Editing a minibinder against YceD

YceD is a gammaproteobacterial protein linked to the accumulation of large ribosomal RNA. The site considered here spans helices, strands and loops, and mixes acidic, hydrophobic and basic patches.

The target sequence: MGDRPGFDSGGSDPYDARAMGNPLRDRRTAAELASVGQVIEFTDKVSSFEGLAAIVEADLAALDPARMPSDWRESAVSGQLQFGFVDVAGRFPMVSGNATTHVVAVCQRCLEPFRLKLSVELTLLLVDAEQIVDGYEEFEVWELDEPALRPQDIVEELLIMAMPFSAMHDRMAECKAFLPAEASDDEGVQDLKRPFAALRSQMTQNKTDSD

The starting minibinder, 94 residues long: SRRAERLRMRVLRKVVQEVPSLFDDVRYVHTVVEPSDDYARVEIELVDRDGDTLEVIIEVYPADDDDDRRSFDVKITFRTDDGDRITLPESVTL

The two are predicted to dock like this:
Amino acid sequence: MGDRPGFDSGGSDPYDARAMGNPLRDRRTAAELASVGQVIEFTDKVSSFEGLAAIVEADLAALDPARMPSDWRESAVSGQLQFGFVDVAGRFPMVSGNATTHVVAVCQRCLEPFRLKLSVELTLLLVDAEQIVDGYEEFEVWELDEPALRPQDIVEELLIMAMPFSAMHDRMAECKAFLPAEASDDEGVQDLKRPFAALRSQMTQNKTDSD
Amino acid sequence: SRRAERLRMRVLRKVVQEVPSLFDDVRYVHTVVEPSDDYARVEIELVDRDGDTLEVIIEVYPADDDDDRRSFDVKITFRTDDGDRITLPESVTL
Repeated sequence: MGDRPGFDSGGSDPYDARAMGNPLRDRRTAAELASVGQVIEFTDKVSSFEGLAAIVEADLAALDPARMPSDWRESAVSGQLQFGFVDVAGRFPMVSGNATTHVVAVCQRCLEPFRLKLSVELTLLLVDAEQIVDGYEEFEVWELDEPALRPQDIVEELLIMAMPFSAMHDRMAECKAFLPAEASDDEGVQDLKRPFAALRSQMTQNKTDSD
Repeated sequence: SRRAERLRMRVLRKVVQEVPSLFDDVRYVHTVVEPSDDYARVEIELVDRDGDTLEVIIEVYPADDDDDRRSFDVKITFRTDDGDRITLPESVTL
């Protein structure tokens, strides 16, 4: 009985040109993963998570590349996943674990770029989309699109959901002033962009019936 | 379902990412995200360099008869600090 979980993780040969699959990317059914009690310890790059990277890149589209504080695409995405069943009878596959990374975001209070930490912990009941789950309402249900899954897709979706909609430094004291006197002095007179003025004028035209 | 909730949140994020392209020289002051079984909602308060504020409310609902195409109804409401508002309906497909 004493099988040692995770012993075959021989990551001592990372430079094998024909290296076998990355467990994070291999497609397997939730039942297969749960039956063997799969443990996946991983360290990968943000660039390998193409959906997450696309969201971060879109959020940074207006940032001058010279102001980028780090090469966020090369940041590590690390963590652990453990598959199993919710109960001894083995009726419902489950995955638990965590993932952590850092990306770059632009603080919406001060408009300065900063390193943003993303950290998720997960405990998910893995079910088919049409499967009815009764008696486990306290667990977060993860409905699978297909019978086979890539563990990477679960990790990526959770990290995407952890992305703030408006990134800000955790503390106001970390922010520069929104309108620093030093920044306003570089032009001092430039008030050339008034984005809400045009919208406000349009809204006034649409207000004629409120009286 | 949790899957429908995840899809609604994805649509919401996609729409929110378009907000900065609507305006120059604005910043976000406040953001509140409200997911639920029936919809997903975000409220965003923006301020421009003149100190004028604008509240943007984005709500995402499943489309009535297009769930198999992953279509969603989106309402975007702009509200000034004096209470004027305009709502723009949109449809988004993943």

All structures and binding changes described here were predicted by computation rather than observed.

At the start, the binder's N-terminus and arginine-rich helix faced target E143, D145, E157 and F165, while its strands and loops met the target's stretch from R194 to K207. Each candidate was made from the best design so far, called the parent. Edits always refer to binder residues.

The first candidate combined S1M and T31A, both in loops. S1 had hydrogen-bonded to target E143, and T31 to target S166. The pair was expected to strengthen the complex greatly, and this design became the parent. M1 formed backbone hydrogen bonds with target V141 and E143 and rested against M161, while A31 met target F165. Strand-like pairing and added hydrophobic contact probably helped, though neither edit was tested alone.

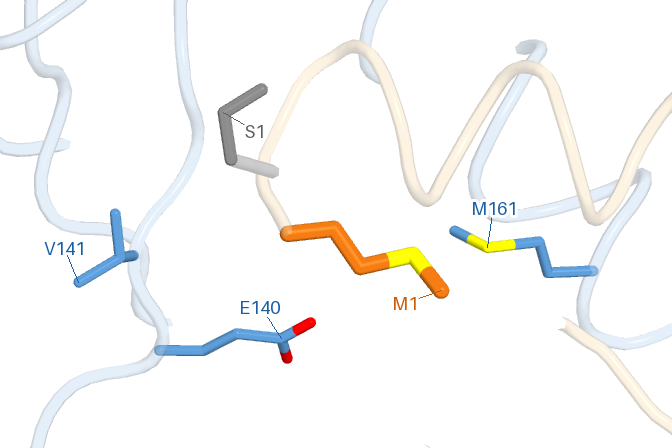
S1M near target E140, V141 and M161, with the old side chain gray, the new one orange and target residues blue. Dashes in these pictures mark polar contacts in a single prediction; the discussion ignores those that don't recur across predictions.

Next came R2H and L46H. Near the N-terminus, R2 had a salt bridge to target E143 and a hydrogen bond to the Q131 backbone; strand residue L46 grazed target F196. With both histidines in place, the binder was predicted to bind more loosely, and the parent stayed. H2 only hydrogen-bonded to E143, H46 had no lasting contact, and the binder shifted, losing contacts with target P195 and F196. Either the missing charge or the more polar strand could have been responsible.

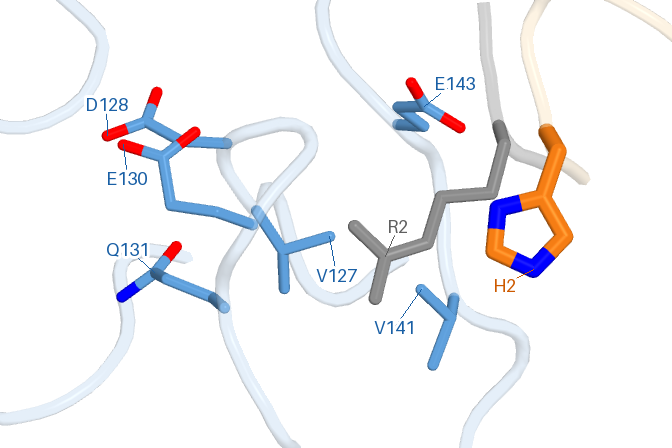
R2H near target Q131, V141 and E143.

L88N changed a strand residue with no regular target contact. For this variant, computed binding strength stayed about the same, and the edit was not kept. N88 also stayed out of the interface, which may explain the tolerance, although the binder shifted and lost some contact with target P195.

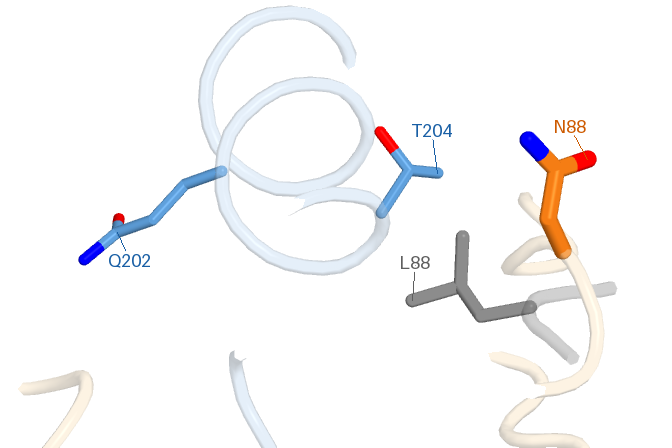
L88N with target Q202 and T204.

R6H replaced a helix arginine that lay against target W142 and E157, hydrogen-bonded to the E143 backbone and formed a salt bridge with D145. Carrying it, the binder was predicted to attach far less firmly, so R6 stayed. H6 still touched W142 and bonded to target E140, but the D145 bridge vanished, as did the backbone pairing of binder M1. The long, charged arginine seemed to hold the whole N-terminus in place.

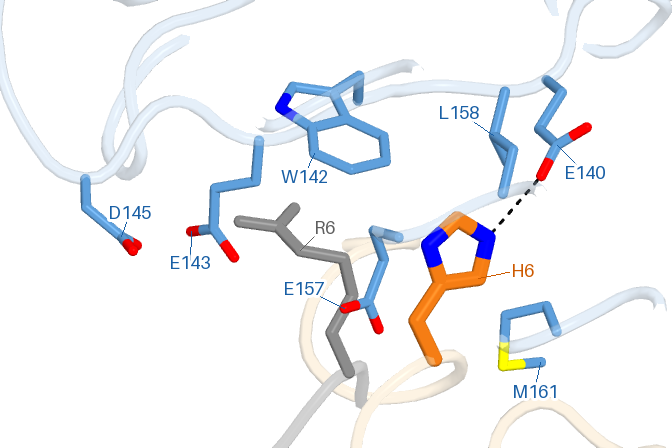
R6H among target E140, W142, E143, D145 and E157.

D81A removed a loop aspartate that formed a salt bridge with target R200. It was expected to leave the complex essentially unchanged and was set aside. A81 found no stable partner, suggesting that the bridge had contributed little.

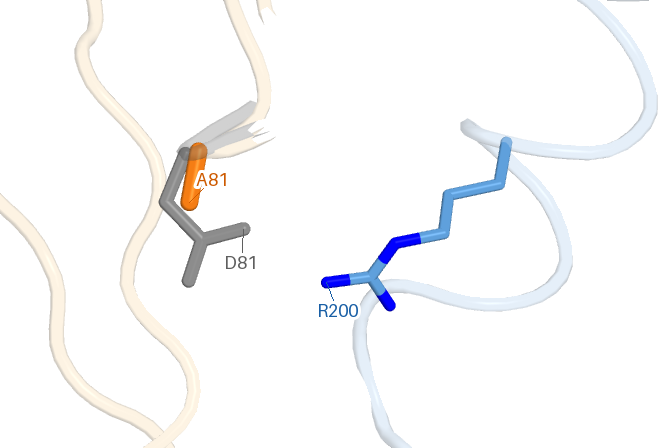
D81A beside target R200.

R6K revisited the helix arginine that held target D145, together with D52P, at a strand aspartate paired with target R194. Once both were made, the modelled binder bound more loosely, and neither was kept. K6 preserved the arginine's contacts except the D145 salt bridge, while P52 traded its own bridge for contact with target F196. The lost charge pairs may have mattered, as may proline's poor fit in strands.

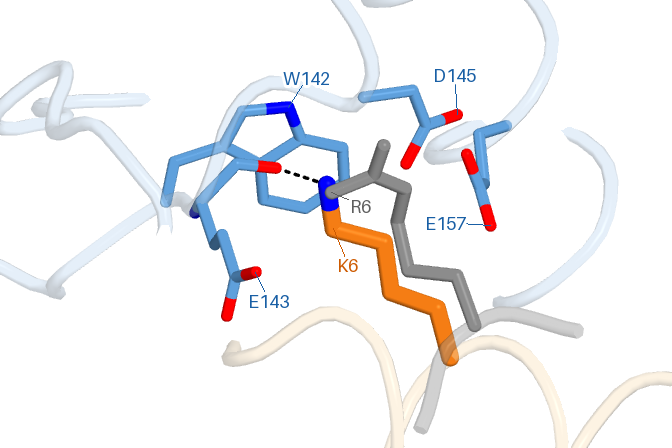
R6K among target W142, E143, D145 and E157.

P20R altered a helix position with no consistent target contact. For this variant, predicted binding strength grew, and it became the parent. R20 only brushed target D59 and Q108, and binder R27 lost a hydrogen bond to the Q108 backbone, so the contacts explained little. Removing a helix proline, or placing positive charge near D59, may have helped.

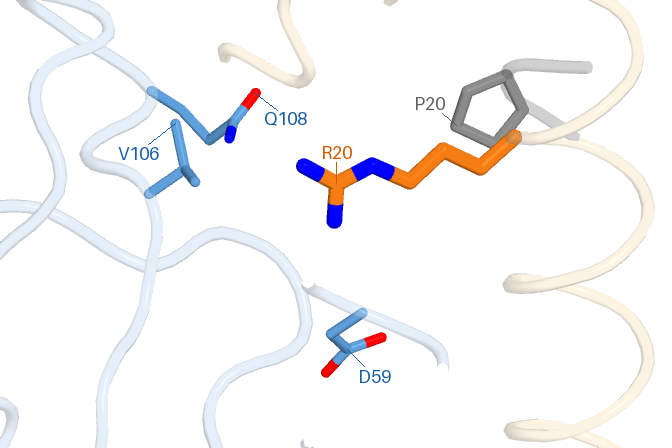
P20R near target D59, V106 and Q108.

V42L and R85E both fell in strands. V42 had no steady partner on the target, and R85 skimmed target M203. Carrying both, the binder was predicted to attach more firmly, and they joined the parent. L42 reached target F165, while E85 still only skimmed M203. The longer leucine plausibly fitted better against the aromatic ring, but the charge reversal could also have contributed.

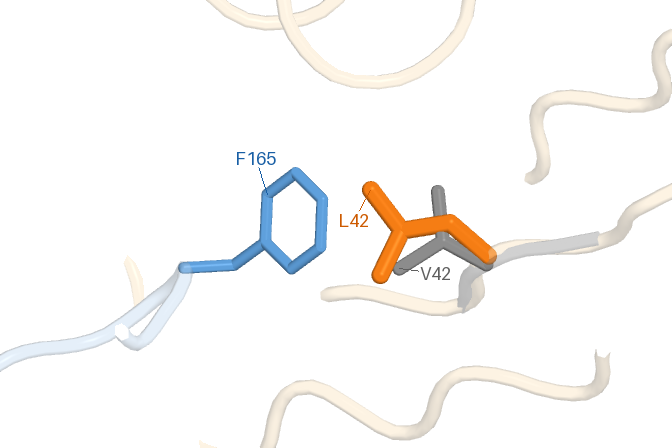
V42L beside target F165.

T80D changed a strand threonine lying against target R200 and M203. The edit was expected to leave the complex about as stable and was not carried forward. D80 kept the M203 contact and formed a salt bridge with R200, a gain perhaps offset by the cost of stripping water from the charges.

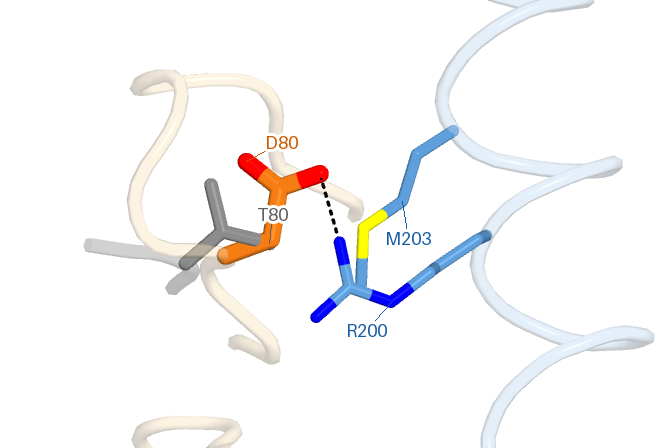
T80D beside target R200 and M203.

D52E lengthened the strand residue paired with target R194. With it, the binder was predicted to bind much as before, so the parent stood. E52 paired with target R200 instead and touched F196, apparently an even exchange.

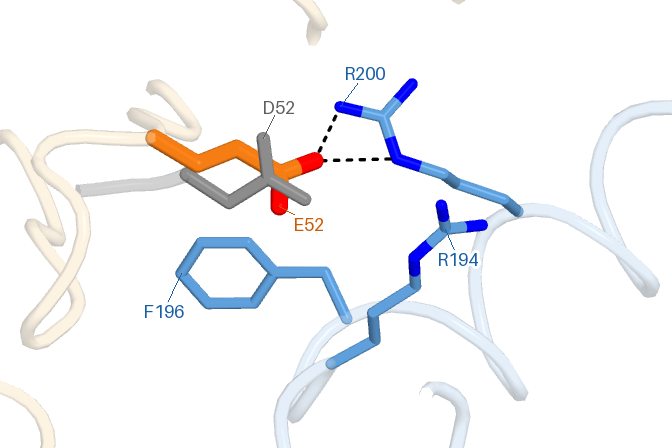
D52E among target R194, F196 and R200.

The next candidate combined that same D52E with Q17Y. In the helix, Q17 had hydrogen-bonded to target D59 and the I55 backbone. For this variant, computed binding strength held roughly level, and neither edit was retained. Y17 lay against target I55, A58 and D59, and E52 bridged both R194 and R200. Aromatic contact may simply have compensated for the glutamine's hydrogen bonds.

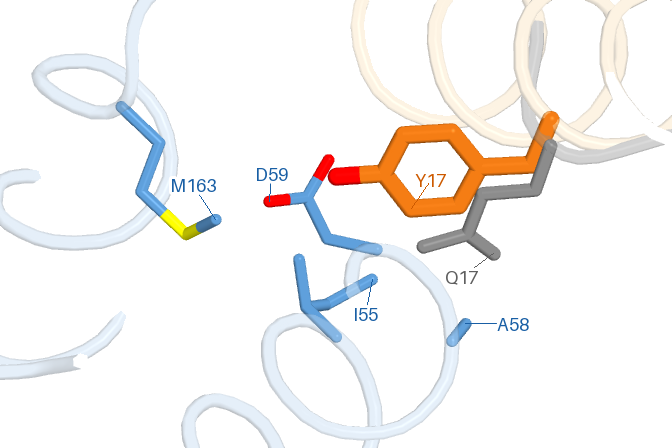
Q17Y near target I55, A58, D59 and M163.

F78Y added a hydroxyl to a strand residue resting on target L199. Carrying it, the binder was predicted to attach about as firmly, and F78 stayed. Y78 met the same leucine, suggesting that either ring served.

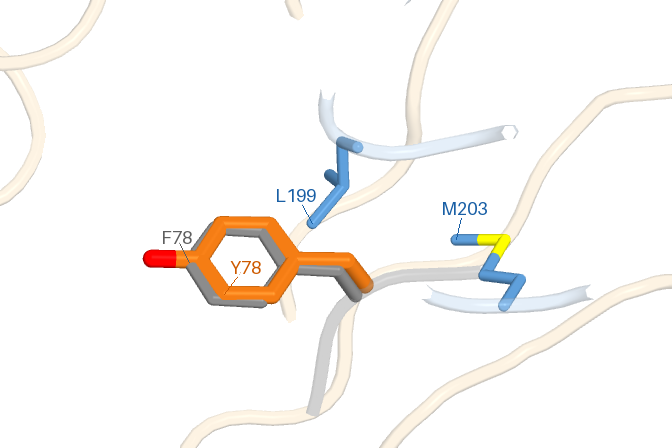
F78Y beside target L199 and M203.

R2P and V29A came together. R2 had engaged target Q131 and E143, and strand residue V29 sat against target M168. The pair was expected to weaken the complex and was dropped. P2 only grazed target V141 and E143, and A29 scarcely reached M168. As with R2H, losing the salt bridge was a plausible cause, but again a second edit clouded the picture.

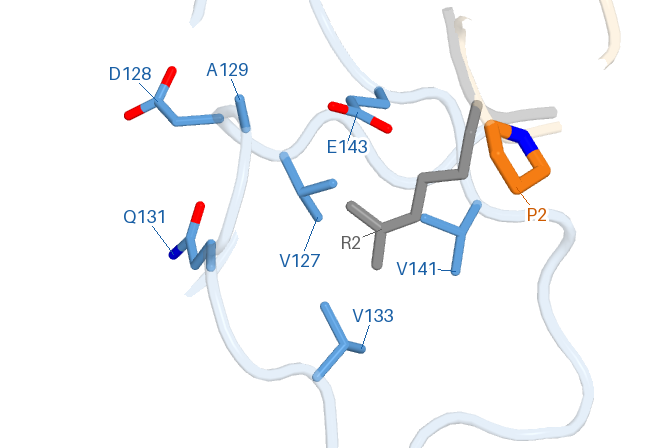
R2P near target Q131, V141 and E143.

L42R and L54I changed strand leucines, the first touching target F165 and the second F196 and L199. With these edits, the binder was predicted to bind more loosely, so both leucines remained. The new residues kept those partners, but binder V33 and R20 lost their contacts with F165. A charge beside that ring may have been unfavorable, though isoleucine's different branching could also have mattered.

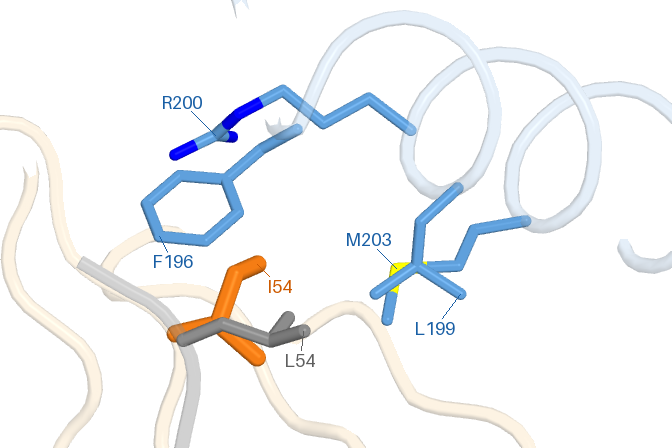
L54I among target F196, L199, R200 and M203.

T53I and D84Q also lay in strands. The backbone of T53 had hydrogen-bonded to target R200, and D84 formed a salt bridge with target K207. For this variant, predicted binding strength barely moved, and the parent was retained. I53 lightly touched target F196 and R200, and Q84 brushed R200, M203 and T204. The lost polar contacts seemed dispensable.

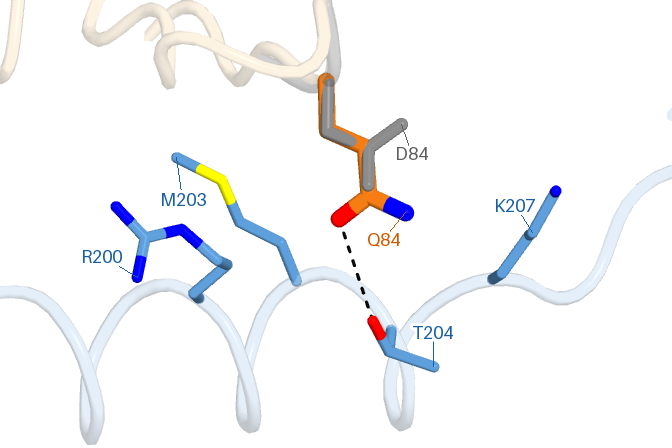
D84Q near target R200, M203, T204 and K207.

The best design overall carried S1M, P20R, T31A, V42L and R85E. It was predicted to bind far better than the starting design, with a confidently modelled interface.

Its sequence: MRRAERLRMRVLRKVVQEVRSLFDDVRYVHAVVEPSDDYARLEIELVDRDGDTLEVIIEVYPADDDDDRRSFDVKITFRTDDGDEITLPESVTL

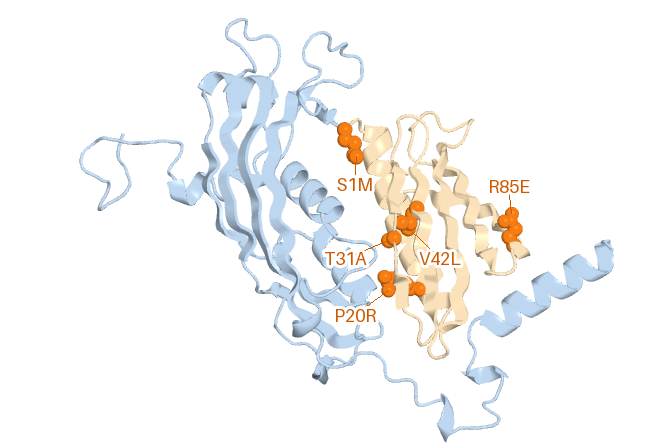
The final complex, with the target pale blue, the binder pale orange and the edited side chains as orange spheres.

The predictions favor a binder whose N-terminal backbone pairs with target V141 and E143, supported by arginines facing the acidic patch. The clearest case is binder R6, which reaches target D145; the evidence for R2 comes only from paired edits. They also favor nonpolar side chains around target F165, such as binder A31 and L42, and arginine over proline at position 20. Binder F23, L46, L54 and F78 provide hydrophobic cover for the target's P195, F196 and L199.

The predictions argue against histidine at position 6 and, less certainly, against replacing R2, trimming V29, putting proline at 52, or placing polar side chains at 42 and 46. Adding or removing salt bridges to target R200 and K207 made little predicted difference.